The target is a ferredoxin from Planctomycetota, possibly a single domain of it: MGKKKRICDILEVSASMLDSKLEPTDETTYVIRVKNCSELFTANNVAATIGLVGGPLDGIKVTPDDRYFGTIEPGGCVRKEISILTERAPVGEHKLCYHLGFSASCARCEGEETEFLIERD

The starting design is a 90-residue minibinder: NPDPNGPSLTMTVEKDDITIVLVLDGDEMREPKEKSKVVKSVEVELTDKELIVRIDAEKNPAVLDIKKMMGKELSKLFKSDGIKVKVILQ

Predicted starting complex, target first:
């Protein structure tokens, strides 16, 4: 299971929530940027899956939960947006995480967690 | 739209009329492709300990630059795996 690890070495990823503090019924955007830091390598078929740490939770919808970045040339950067919709979501701290590469059938680059808070008022 | 071939890395090295293309698909290095009158063949061998790239070509400044460029970039890529990279002009 070492396959695809090398693509993780040349990709720099940044991710953030436009609004990290939400109400139980609310909407925001999760932005993920992937930069190819290599001088000569082109990264092909780059994709990400996005989801809640701990798995799906009623009242929080991540749409889409996958995004295709395609081919990223040396020095290139691709930005994608994911809609985060809450509807009577549980109050408290939550975390989003991304994984680069194909889903569970392929090696993945483990992503960083992005915290957000759901509270009334 | 994920490609059924999965993620890969492609290195295209160009100098003058010489083009060499390497593709890393998972843990495998695909057969190199070359376009040149100067380069007769390019072969790769990847093991747990080293990556060897053998360039069968007449020695000239462009081929030497390509050897250096490939060595530098491949070494960066395989550094975290502890794999030694050798690019050999023969």
């Amino acid at each position: 299971m070492g396959k695809k690890k090398r693509i993780c070495d040349i990709l720099e990823v940044s991710a953030s929530m436009l609004d990290s503090k939400l109400e139980p019924t609310d909407e925001t955007t999760y932005v993920i940027r992937v930069k190819n830091c290599s001088e000569l390598f082109t990264a092909n078929n780059v994709a990400a899956t996005i989801g809640l740490v701990g798995g799906p939770l009623d009242g929080i919808k991540v749409t889409p939960d996958d995004r295709y970045f395609g081919t990223i040339e040396p020095g290139g950067c691709v930005r994608k947006e994911i809609s985060i919709l809450t509807e009577r979501a549980p109050v408290g701290e939550h975390k989003l995480c991304y994984h680069l590469g194909f889903s569970a059938s392929c090696a993945r680059c483990e992503g960083e967690e992005t915290e957000f808070l759901i509270e009334r008022d | 739209n994920p490609d059924p071939n999965g993620p890969s890395l492609t290195m295209t090295v160009e100098k003058d009329d010489i083009t060499i293309v390497l593709v890393l698909d998972g843990d495998e290095m695909r057969e190199p492709k070359e376009k040149s009158k100067v380069v007769k063949s390019v072969e790769v061998e990847l093991t747990d300990k080293e990556l060897i790239v053998r360039i069968d070509a007449e020695k000239n400044p462009a081929v030497l630059d390509i050897k250096k460029m490939m060595g530098k970039e491949l070494s960066k890529l395989f550094k975290s795996d502890g794999i030694k990279v050798k690019v050999i002009l023969q």

The site combines a target helix bearing R6, I7, D9 and I10, a strand running through F41 to N44, and loops that include E39, L40, N45 and F102. The binder's first strand pairs with the target strand, its N-terminal loop lies by N45 and F102, and its helix faces target E39, L40 and R6. Every structure here is a prediction, and every binding outcome is inferred from those structures without measurement.

In the first round, S8Y/E73Q, when placed in the starting design, shifts predicted binding strongly for the better. On the binder's first strand, Y8 keeps the backbone pairing with target N44 and adds side-chain packing against it. On the helix, Q73 replaces a like-charge encounter with target E39 by a hydrogen bond and reaches target F41. Either change could outweigh the loss of the salt bridge between binder D27 and target R6. The double mutant becomes the parent sequence, the best design so far, on which the next round builds.

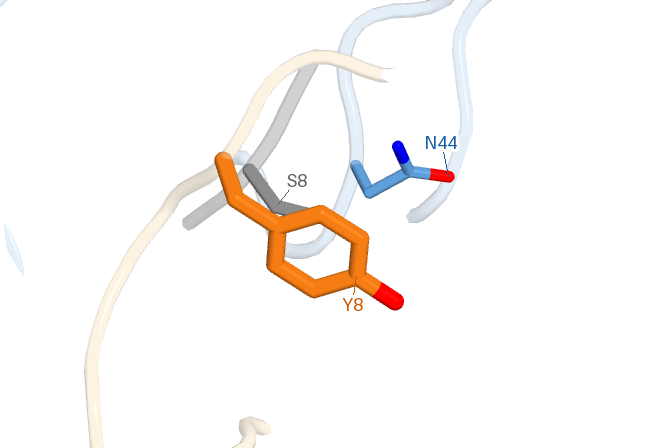
S8Y beside target N44, with the old side chain gray, the new one orange and target residues blue. Each close-up shows one of several predicted models, with close polar atoms joined by dashes; the text follows the consensus of the predictions, so the two can differ.

Should P7M be made, recognition of the target is expected to improve. Proline in this binder loop contacts only target I7, whereas methionine also reaches N45, V46, L100 and G101. A long, flexible, nonpolar side chain appears to suit this largely hydrophobic recess. M7 is carried forward.

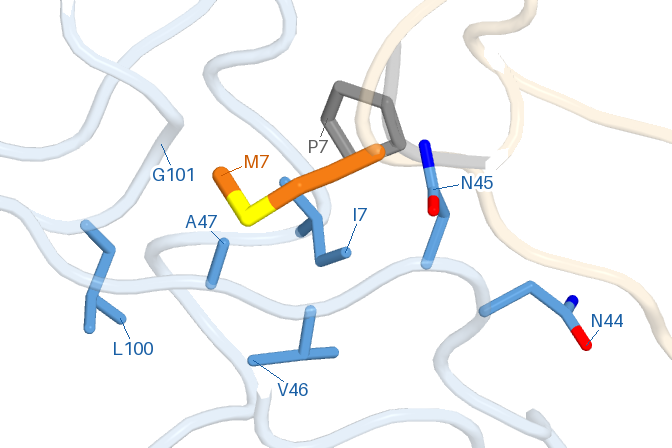
P7M among target I7, N45, V46, L100 and G101.

The likely effect of N1S/G6E is that binding gets stronger. The binder's first residue contributes little in either form. E6 retains the backbone hydrogen bond to target N45 and rests against target S105, while binder P4 gains its own backbone bond to N45. The loop seems better anchored, and both mutations join the parent sequence.

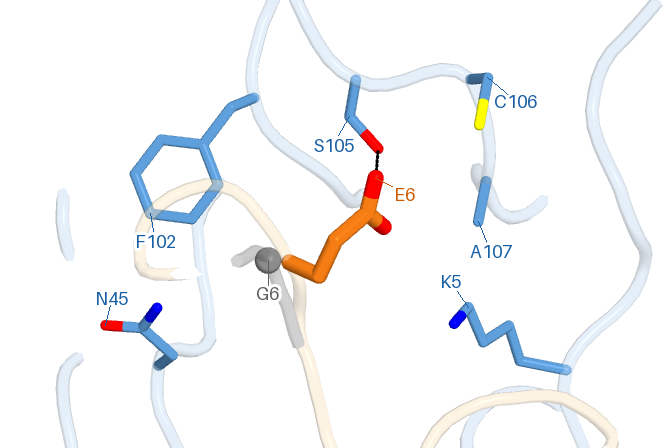
G6E near target N45, F102, S105 and C106.

T10I/F78D shifts modelled binding sharply for the worse, and the pair is discarded. In the parent sequence, binder T10 pairs with target T42 and hydrogen-bonds to N44, while binder F78 lies against target R6. Isoleucine lacks the hydroxyl and aspartate the broad ring, but the mutant cannot be placed reliably, so the cause remains open.

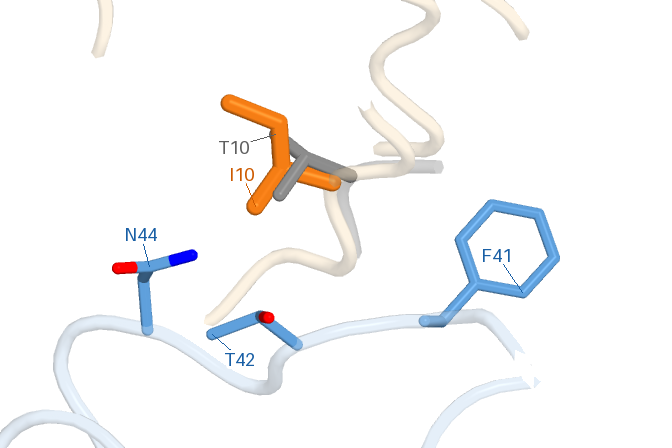
T10I beside target F41, T42 and N44.

With L9V/D25E, recognition is predicted to deteriorate. Binder L9 projects from the first strand into a hydrophobic patch of target I7, I10, F41 and A43, and the shorter valine no longer reaches A43. On the second strand, E25 gives up the salt bridge that D25 makes with target K5. Either loss could matter, and neither mutation is kept.

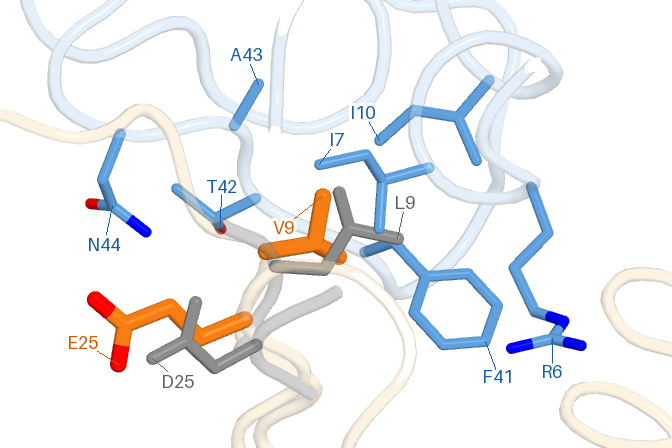
L9V and D25E, with target residues including I7, I10, F41 and A43.

L77F probably makes binding neither stronger nor weaker. The ring on the binder helix keeps contact with target F41 and exchanges R6 for I10, while binder Q73 loses its hold on target E39 and F41. Gains and losses may cancel, and leucine stays.

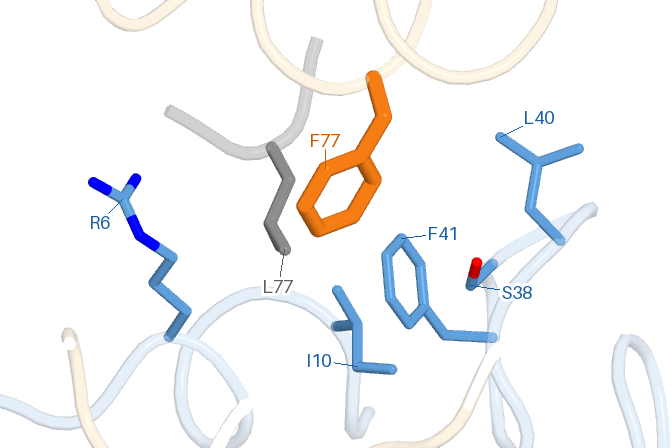
L77F near target R6, I10 and F41.

Y8V/T12L, when placed in the parent sequence, is strongly unfavorable to computed binding and is not retained. Binder V8 still pairs with and touches target N44, but one hydrogen bond to it disappears, as does the contact of binder Q73 with target F41. Binder position 12 only grazes target L40 in either form. These modest changes do not fully explain so large a decline.

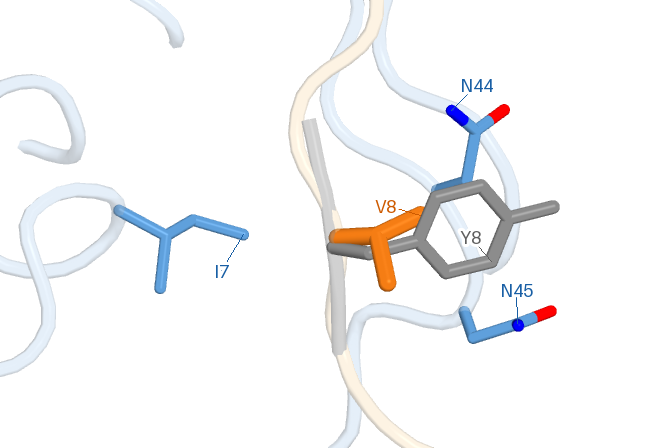
Y8V with target I7, N44 and N45.

Should E6G be made, predicted recognition will deteriorate. Glycine keeps the backbone bond to target N45, but the contact with S105 and the bond from binder P4 to N45 both vanish, although binder P2 and D3 find new contacts. This lone reversal supports a contribution from E6, perhaps because glycine leaves the loop too mobile. E6 remains.

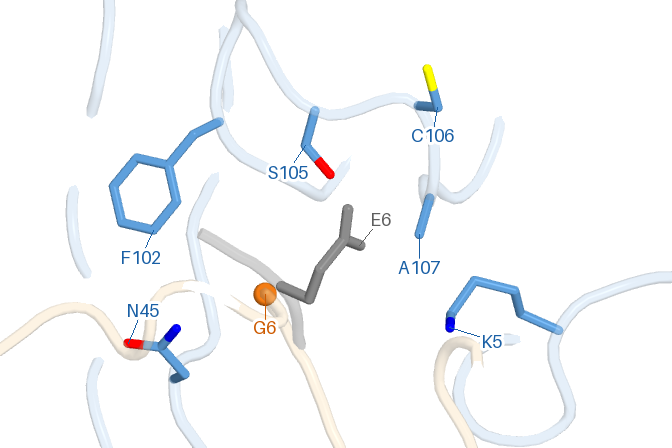
E6G near target N45, F102 and S105.

The likely effect of M7P/Q73E is that binding gets much weaker. Binder P7 touches target N45 and C106 but leaves I7, V46, L100 and G101 uncovered. Binder E73 again sets a negative charge beside target E39 and loses F41. Lost burial and repulsion are both plausible causes, and the parent sequence stands.

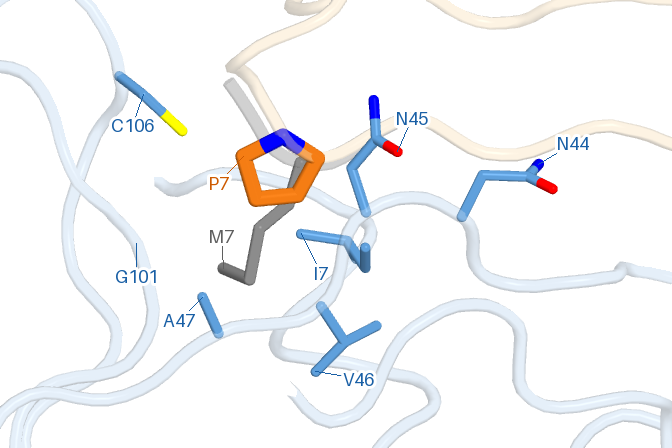
M7P with target I7, N45, V46, G101 and C106.

N5H/L9Y/G26Q/D81W shifts predicted binding far in the unfavorable direction. Binder Y9 extends to target L11 and hydrogen-bonds to the backbone of I7, but its neighbor M7 loses target I7 and L100, which suggests crowding. Binder W81 trades a salt bridge with target R6 for packing, Q26 loses a backbone bond to the same arginine, and H5 remains peripheral. No single mutation can be blamed, and all four are dropped.

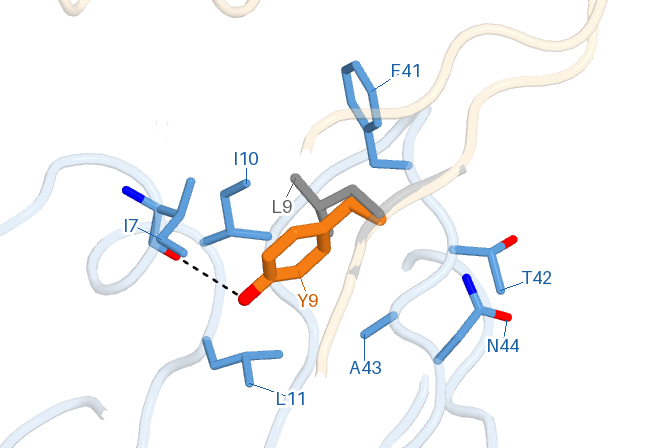
L9Y among target I7, I10, L11, F41 and A43.

If E6G/Q73E is introduced, recognition is expected to decline. The binder loop again loses target S105 and the bond from P4 to N45, and binder E73 cannot keep glutamine's hydrogen bond to target E39. Since E6G alone produces a broadly similar drop, this round says little about the separate cost of E73. Neither is adopted.

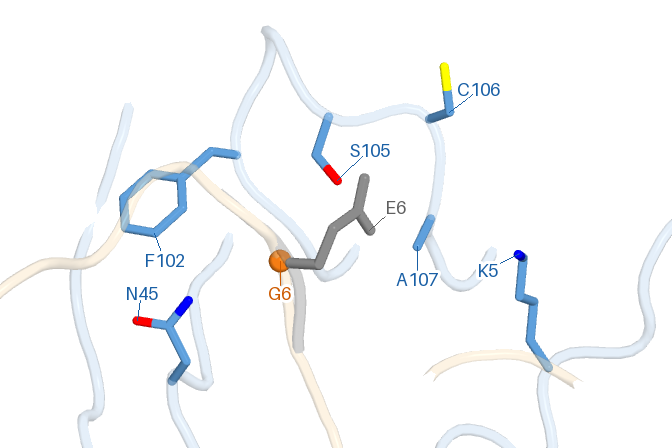
E6G with target N45, S105 and C106.

E6N/D27L/L77M/F78Y is likely to make binding much weaker. Binder N6 does not contact target S105, L27 forfeits the salt bridge with target R6, and M77 keeps F41 but lets go of R6. Y78 still lies against the arginine, while binder Q73 loses target E39 and F41. The damage may be cumulative, and the set is rejected.

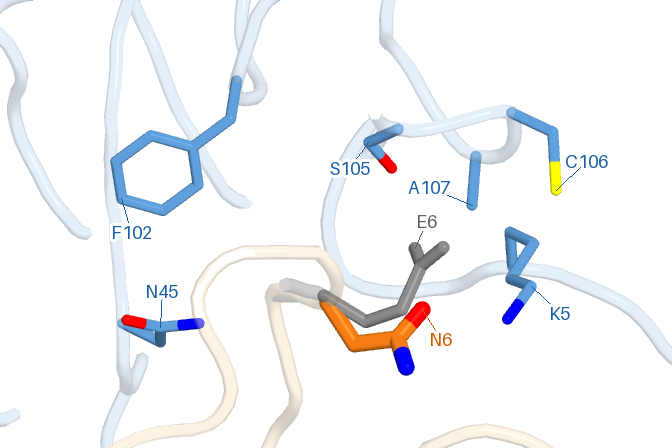
E6N near target N45, F102 and S105.

M7P, placed alone in the parent sequence, shifts modelled binding unfavorably. Proline merely brushes the recess that methionine occupies between target I7, V46 and L100. The result mirrors the second round and strengthens the inference that this binder position needs reach. M7 stays.

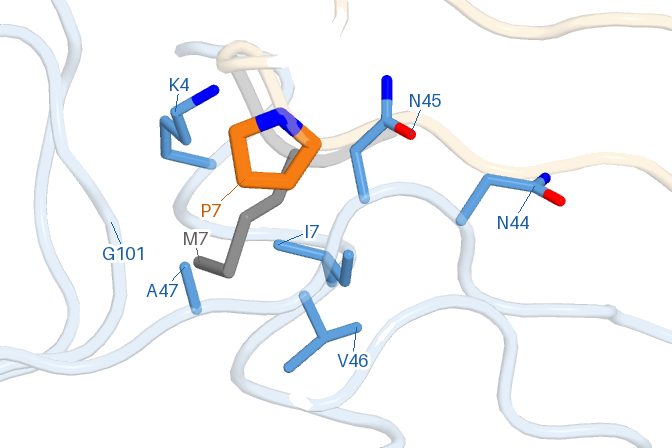
M7P beside target I7, N45, V46 and G101.

Should L24A/K76R be made, computed recognition will deteriorate severely. R76 on the binder helix gains a salt bridge with target E39, but A24 on the second strand loses leucine's contact with target F41. An exposed ion pair may be poor compensation for lost hydrophobic bulk, though the two effects are not separated. The parent sequence is unchanged.

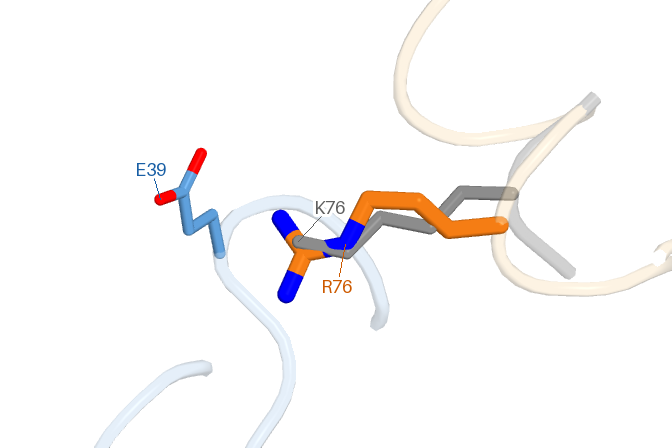
K76R beside target E39.

The likely effect of F78L is that binding gets weaker. Both binder side chains lie against target R6, so the contacts alone do not explain the difference. An aromatic face may suit arginine better than an aliphatic surface does, and F78 is retained.

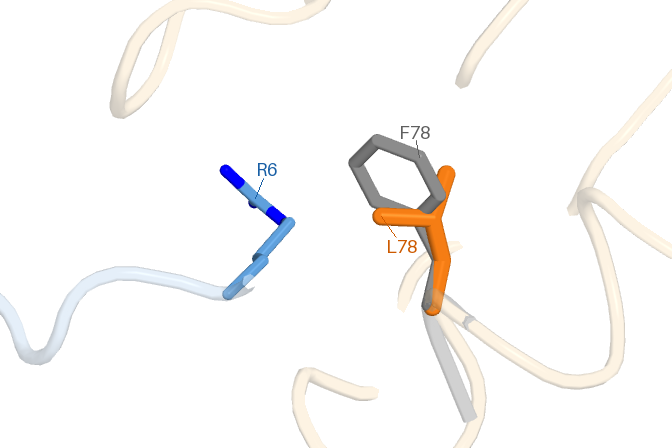
F78L beside target R6.

Y8L/L9Q shifts predicted binding heavily for the worse and is set aside. The mutant yields no trustworthy arrangement of the complex. It removes the binder's ring beside target N44 and puts a polar amide where leucine meets target I7, I10, F41 and A43, either of which could unsettle the paired strand.

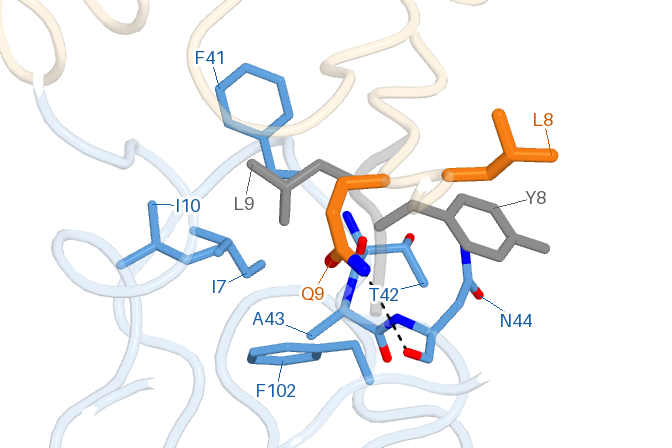
L9Q and Y8L with target I7, I10, F41, A43 and N44.

With D25E/P32E/I66V/K68E, recognition is predicted to improve. None of the four new binder residues holds a steady contact with the target, and E25 even loses the salt bridge to target K5. Binder E6 gains a contact with target C106, but the interface offers no clear explanation, and the effect may be indirect. All four mutations are kept.

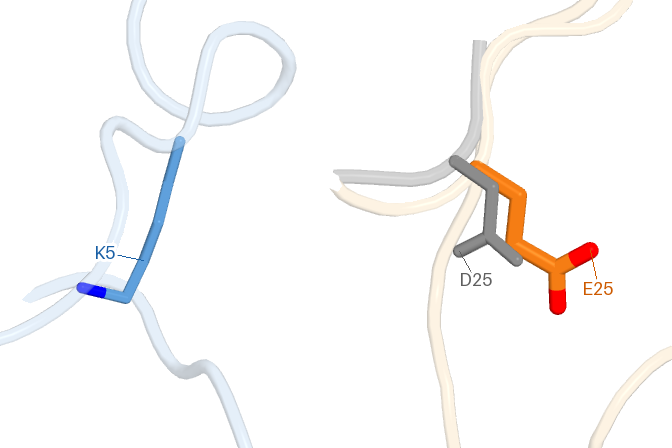
D25E near target K5.

This design is the best overall, with a confidently modelled interface and predicted binding far better than at the start: SPDPNEMYLTMTVEKDDITIVLVLEGDEMREEKEKSKVVKSVEVELTDKELIVRIDAEKNPAVLDVKEMMGKQLSKLFKSDGIKVKVILQ

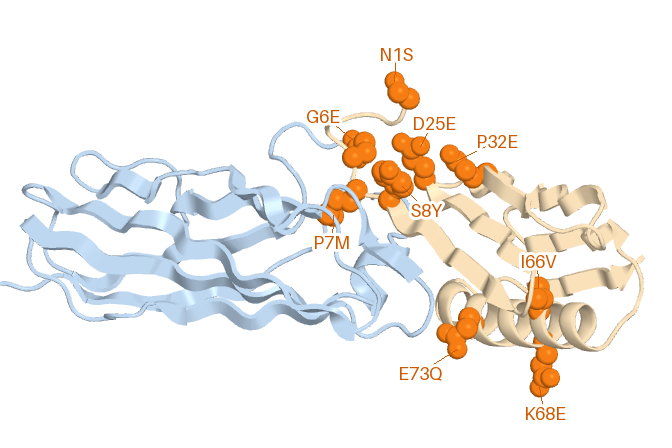
The final complex, with the target pale blue, the binder pale orange and side chains that differ from the start shown as orange spheres.

The predictions favor a binder that pairs its strand with target T42 and N44 through Y8 and T10 and covers the adjoining hydrophobic surface. Binder L9, M11 and L74 gather around target F41, with leucine at 9 also spanning I7, I10 and A43. The clearest single-mutation evidence supports a long nonpolar side chain at binder position 7, glutamate over glycine at 6, and phenylalanine over leucine at 78. Target R6 is met by the acidic D27 and D81 and the nonpolar L24, L77 and F78 of the binder, while target E39 appears suited to a neutral hydrogen-bond donor at 73.

The same predictions argue against proline at binder position 7 and glycine at 6. With less certainty, because these changes come in combinations, they also disfavor an acid at 73 or 78, a smaller, bulkier or polar replacement at 9, aliphatic residues at 8 or 10, alanine at 24, and removal of the acids that flank target R6.